Engineer: The target is the acyl carrier protein from Paenibacillus: MEITVESRMREIFKSYSVVMSEEELDTPLDELWGVDSITHVQILTTIAQEYNFKITDEDFLFSDLTTFNNIVVFVKQKSA

The starting antibody Fv, numbered sequentially along each chain, is: VH: EVKLHQSGAELVNPGASVKISCKAPGYLFAFITIEWVKQRPGHGLEWIGEINTLSGKTNYNEKFKDKATFTADTSSNTAYMQLSSLTSDDSAVYYCAKHFMDYWGQGTTVTVSS VL: DIELTQSPSSMYASLGERVTITCKASQDIYNLLNWFQQKPGKSPKTLIYHAAYLFDGVPSRFSGSGSGQDYSLIISSLEFEDMGIYYCLQSFNLIDTFGGGTKLELK

This is the structural model for those sequences.
């Protein structure tokens, strides 16, 4: 088995006290318990640091960074 | 090379408190979770809990929620664990570890005297 | 809440032998399982990350496998320096749990 972006993302979310069921991976983050806008930005900042990229203003405007799965797709694209 | 540096050994009286420090390199401290682990002599490892150094959020193992308190000081890149109301069961080596436990501190021995 | 059952609790093995240590979780942990080695009087060291990722500087004779609830640490050819205690840890839920440990001794 290899490390996946999904498993690393789950650990990052857990460090912000966010643990998700399989069905919640497509739930908008603002609908999850304990995720406010500050926590959402902190999670994205931690992910960007982990994978050594920056999230631009255009990324926030034009990327759908609202669910776990969408963030995973974004991370894979930025890391490819 | 990433290194976590813990404070020195403590010999303390029952009922007292102790505060253990764990210093990380500055470039890592702002984006890491510091985790704390207990090991009594002859026993396995026990996870105490963690503190997210960016958000300040903590997660405690229920067993330790009334024993341990975590804090972090970003100005000194240092995390702390305070153990309160010490008893002989608290005599152990305590480790800090960074994010996902990929690096460990050298350990801090706490001995609670009788 | 997530229990890790680590097997065996201790074992003897000869130099050059293939060693397998197992860790079974009480529920699916989505590969969020790490392996550590601890030698007497020393801090634990990370060997394997997220079930199968070999940590930098760890010898290639170490490997990890598994998914779901069932995970293994494998030493392909035991060396003297591999003696010690091995632990698994799950980090899926808010409360991490260690396995009970496996003591590996030279036969």

Analyst: All structures and outcomes here are computed predictions, with nothing measured in a lab.

Engineer: What happens with VL A52R, Y53H and S91D together?

Analyst: The modelled interaction gets much weaker. Ala52 and Tyr53 in CDR-L2 originally meet target Met1 and Ile3, while Ser91 in CDR-L3 hydrogen-bonds to target Glu11. The variant has no reliable pose. Aspartate might repel Glu11, but no edit can be singled out. The starting design remains the template, the best so far.

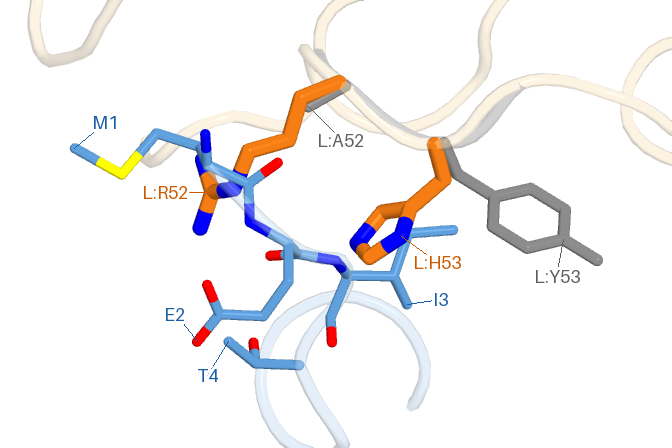
VL Y53H and A52R, laid onto the earlier pose near target Met1 and Ile3, with old side chains gray, new ones orange and target residues blue. Here and below, any dashes link polar atoms that lie close in one sampled model; the text follows the consensus of the predictions, so the two can differ.

Engineer: What about VH H99D in CDR-H3?

Analyst: That strengthens the modelled interaction and becomes the template. His99 grazes target Arg8, whereas aspartate makes no lasting contact. VH Phe100 trades target Arg8 for Lys14, and VH Leu28 reaches target Gln49. A negative charge may suit the area around Arg8, though no direct contact explains the gain.

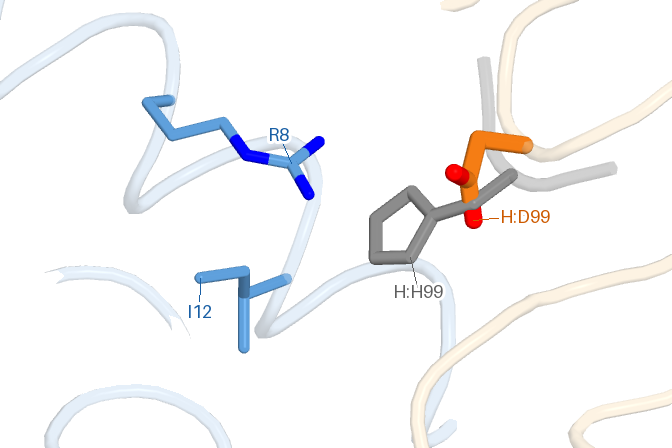
VH H99D with target Arg8 and Ile12.

Engineer: And VH F31V in CDR-H1?

Analyst: The modelled interaction holds about level, so the template stays. Phenylalanine covers target Thr45, Thr46 and Gln49; the smaller valine only brushes the last two. A new salt bridge between VH Asp99 and target Arg8 may offset the lost packing.

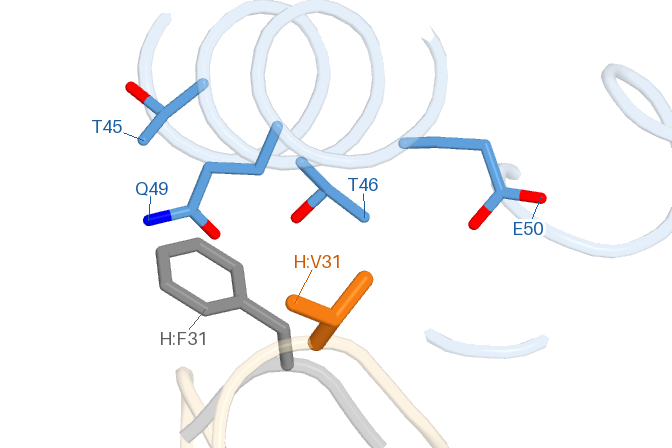
VH F31V with target Thr45, Thr46 and Gln49.

Engineer: How does VH S55T in CDR-H2 fare?

Analyst: It weakens the modelled interaction and is dropped. Both residues lie against target Tyr16, but VH Glu50 loses its salt bridge to target Lys14, and VH Asn52 its hydrogen bond to target Ser15. The extra methyl may shift the loop, a cost that new VL backbone bonds to Lys14 apparently don't cover.

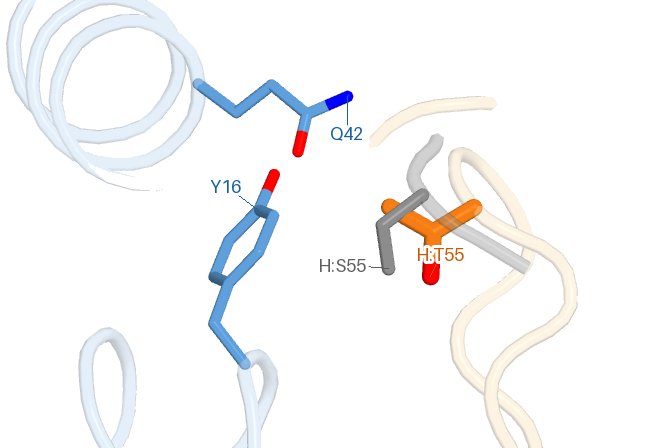
VH S55T with target Tyr16 and Gln42.

Engineer: What does VH E50R, also in CDR-H2, do?

Analyst: The modelled interaction gets weaker, and Glu50 stays. Its salt bridge with target Lys14 gives way to two positive charges close together. Repulsion is the likely cost, despite a new bridge from VH Asp102 to target Arg8.

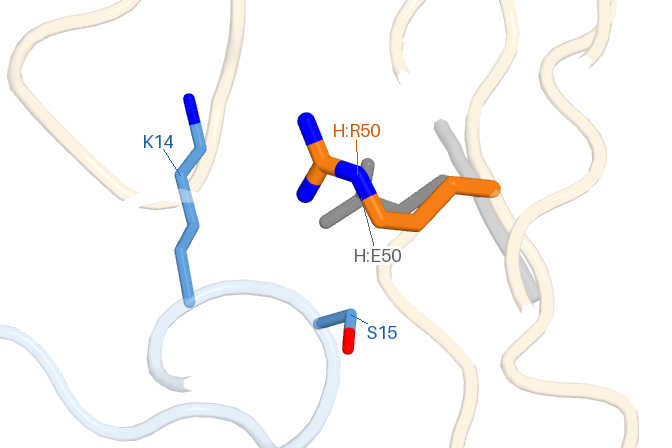
VH E50R with target Lys14 and Ser15.

Engineer: Suppose we combine VL Y53E, L94I and D96E?

Analyst: There is little change in the modelled interaction, so none is kept. Tyr53 covers the target's first three residues, while glutamate just skims Thr4. In CDR-L3, Ile94 retains leucine's contacts with target Ser17 and Val19 and adds a backbone hydrogen bond to Lys14. Glu96 preserves aspartate's salt bridge to that lysine. Gains and losses may cancel.

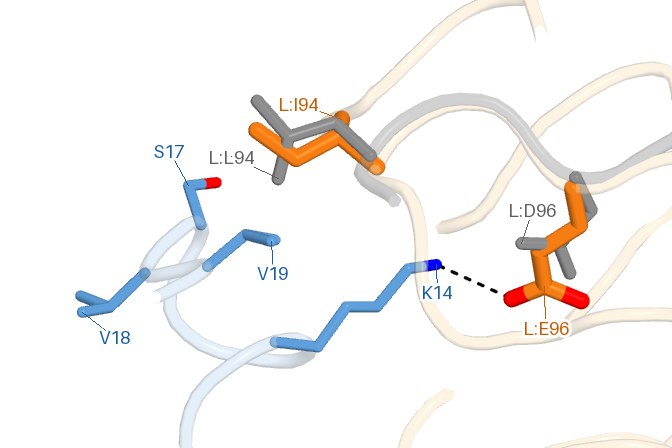
VL L94I and D96E with target Lys14, Ser17 and Val19.

Engineer: How about VH K57I and M101Y with VL N93D?

Analyst: The modelled interaction gets stronger, and all three enter the template. In CDR-H2, Ile57 rests on target Tyr16 as lysine did, and an uncharged, hydrophobic side chain may suit that ring better. VH 101 has no stable target contact either way, and VL 93 stays at the fringe of target Lys14 and Val19. VH Phe100 also moves from target Lys14 back to Arg8. The credit can't be divided.

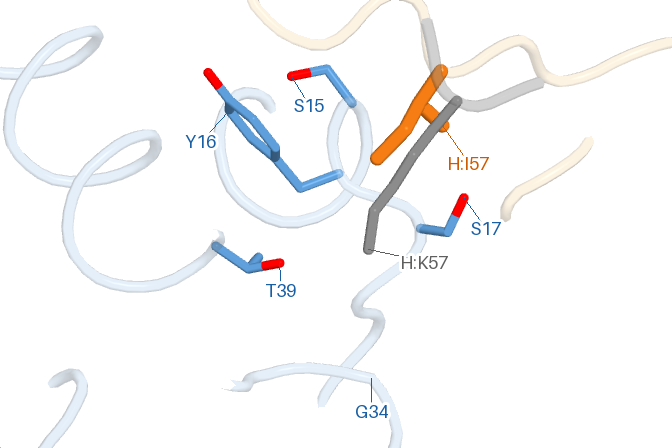
VH K57I with target Ser15, Tyr16 and Ser17.

Engineer: Does VH A30H in CDR-H1 change anything?

Analyst: The modelled interaction is essentially unchanged, so alanine stays. It has no regular target contact, and histidine only brushes target Gln49, probably too lightly to matter.

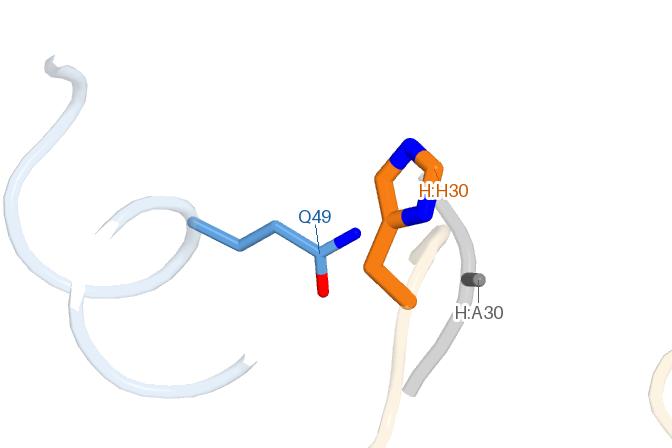
VH A30H with target Gln49.

Engineer: What comes of VH L54Y with VL N31F?

Analyst: A stronger modelled interaction, making this the template. In CDR-H2, Tyr54 keeps leucine's contact with target Gln42 and extends to Thr45. In CDR-L1, Phe31 settles against target Ile3, where asparagine had no consistent contact. Both rings plausibly bury more helical surface, though neither is tested alone.

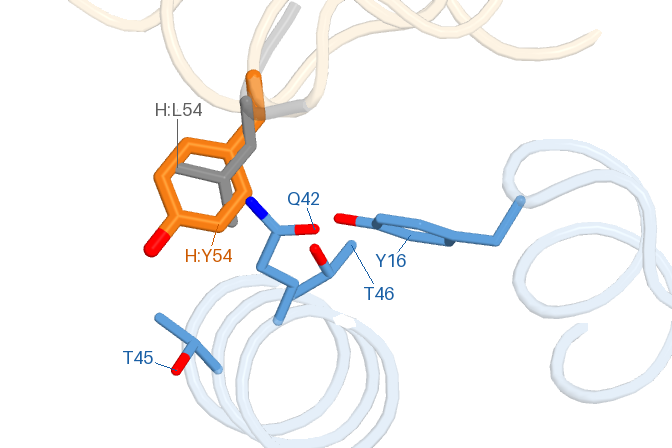
VH L54Y with target Tyr16, Gln42 and Thr45.

Engineer: And VH T33V with E50W?

Analyst: The modelled interaction stays about the same, and neither is adopted. Position 33 in CDR-H1 grazes target Ser15 either way. Trp50 replaces the salt bridge with packing against target Lys14 and Ser15, while VH Asn59 loses hydrogen bonds to target Lys14 and Ser17. The broad ring may compensate for those polar contacts.

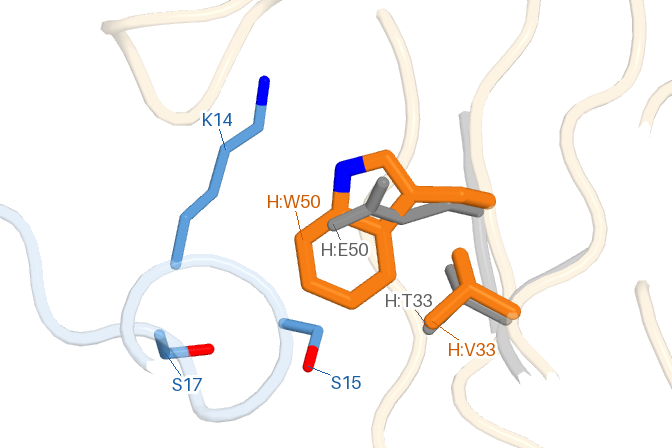
VH E50W and T33V with target Lys14, Ser15 and Ser17.

Engineer: What about VH F31I and E50Q with VL Y30F?

Analyst: Again the modelled interaction is level, and the template stands. Ile31 loses the ring's contacts with target Thr45 and Gln49. Gln50 gives up the Lys14 bridge and lies against target Ser15. In CDR-L1, Phe30 leans on target Glu22, which tyrosine only skimmed. New hydrogen bonds from VL His50 to target Thr4 and VL Ser91 to target Glu11 may balance the losses.

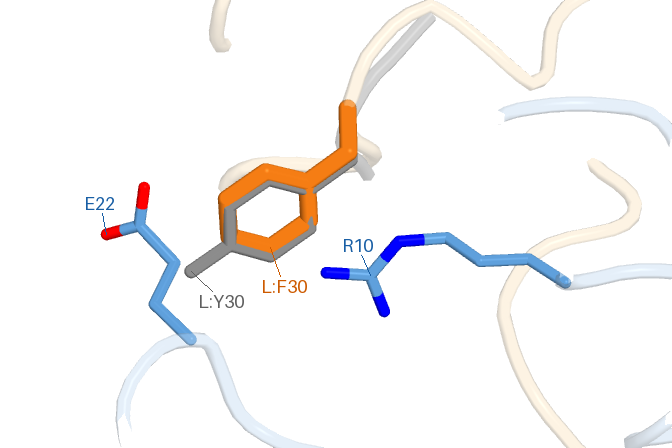
VL Y30F with target Arg10 and Glu22.

Engineer: What does VH E50W do alone?

Analyst: It leaves the modelled interaction much as it is and isn't kept. Tryptophan again swaps the bridge for packing against target Lys14 and Ser15, while VL Ser91 and Asp93 gain backbone bonds to Lys14. Glutamate thus looks replaceable, which suggests arginine's problem is its positive charge.

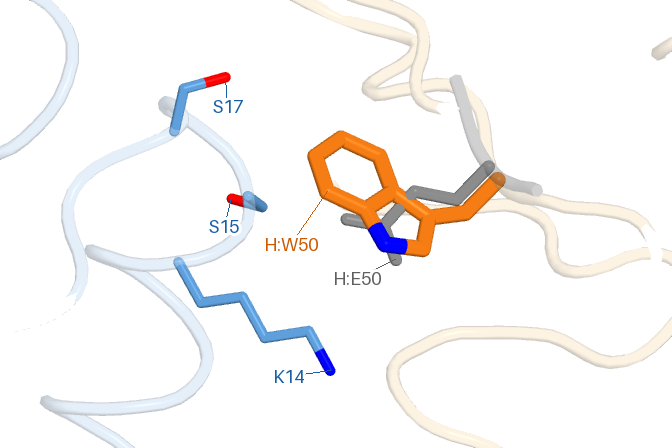
VH E50W with target Lys14, Ser15 and Ser17.

Engineer: How do VH F100I, VL L32P and VL D96E fare together?

Analyst: The modelled interaction becomes far weaker, so the template is retained. Phe100 in CDR-H3 spans target Arg8, Glu11, Ile12 and Ser15; isoleucine merely grazes the first two. Leu32 in CDR-L1 lies along target Ser7, Arg10 and Glu11, contacts that proline loses. Glu96 keeps the Lys14 bridge and appeared earlier in a neutral variant. Lost packing along this helix is the likelier cause, though the edits aren't separated.

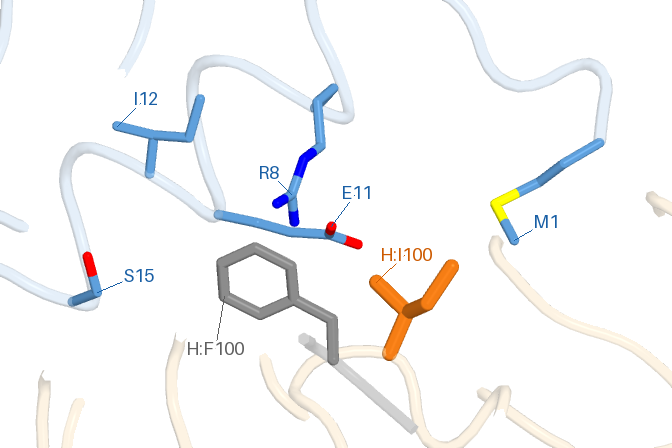
VH F100I with target Arg8, Glu11, Ile12 and Ser15.

Engineer: And VL H50Q with L94I?

Analyst: This pair greatly weakens the modelled interaction and is discarded. His50 in CDR-L2 sits against target Ser7, Arg8 and Glu11, hydrogen-bonding to Glu11. Glutamine contacts only Thr4 and Ser7. Ile94 preserves the contacts with target Ser17 and Val19 and was also in that neutral variant, so losing histidine's ring and hydrogen bond is the probable cause.

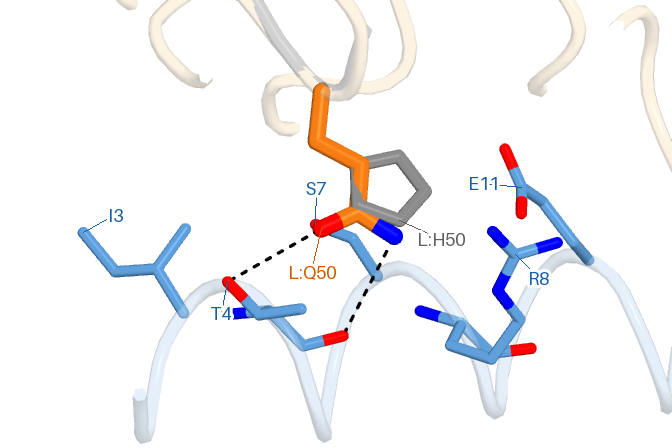
VL H50Q with target Thr4, Ser7, Arg8 and Glu11.

Engineer: What happens with VH L28T in CDR-H1?

Analyst: No real change in the modelled interaction, so leucine stays. It only skims target Gln49, and threonine makes no persistent contact, so there is probably little to lose.

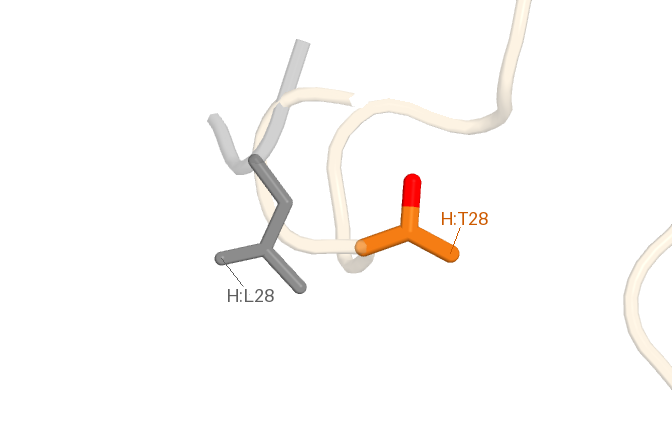
VH L28T, with the old binder laid onto the new pose and no target residue close enough to draw.

Engineer: Which design is best overall?

Analyst: The template carrying VH L54Y, K57I, H99D and M101Y with VL N31F and N93D. Its modelled interaction is far stronger than the starting design's, with moderate confidence in the predicted interface. Its sequence is: VH: EVKLHQSGAELVNPGASVKISCKAPGYLFAFITIEWVKQRPGHGLEWIGEINTYSGITNYNEKFKDKATFTADTSSNTAYMQLSSLTSDDSAVYYCAKDFYDYWGQGTTVTVSS VL: DIELTQSPSSMYASLGERVTITCKASQDIYFLLNWFQQKPGKSPKTLIYHAAYLFDGVPSRFSGSGSGQDYSLIISSLEFEDMGIYYCLQSFDLIDTFGGGTKLELK

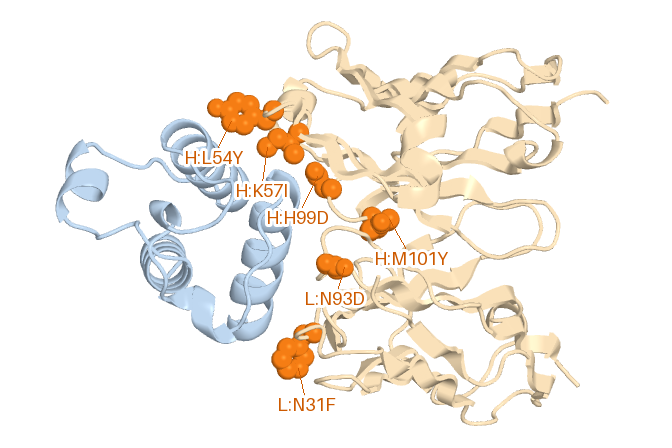
The final complex, with the target pale blue, the binder pale orange and side chains that differ from the start as orange spheres.

Engineer: What does this target want from a binder?

Analyst: The predictions favor close packing along the target helix from Ser7 to Ser15: an aromatic ring at VH 100, leucine at VL 32, and histidine at VL 50 bonding to target Glu11. Target Lys14 pairs with an acid at VL 96, while VH 50 accepts glutamate, tryptophan or glutamine. Around target Tyr16, they favor a small serine at VH 55, and at target Val19, leucine or isoleucine at VL 94.

Aspartate at VH 99 helps on its own. Isoleucine at VH 57 and rings at VH 54 and VL 31 are supported only within combinations. VH 28, 30 and 31 appear tolerant.

The predictions argue against a positive charge facing Lys14, threonine at VH 55, and combinations that strip away the contacts around Glu11.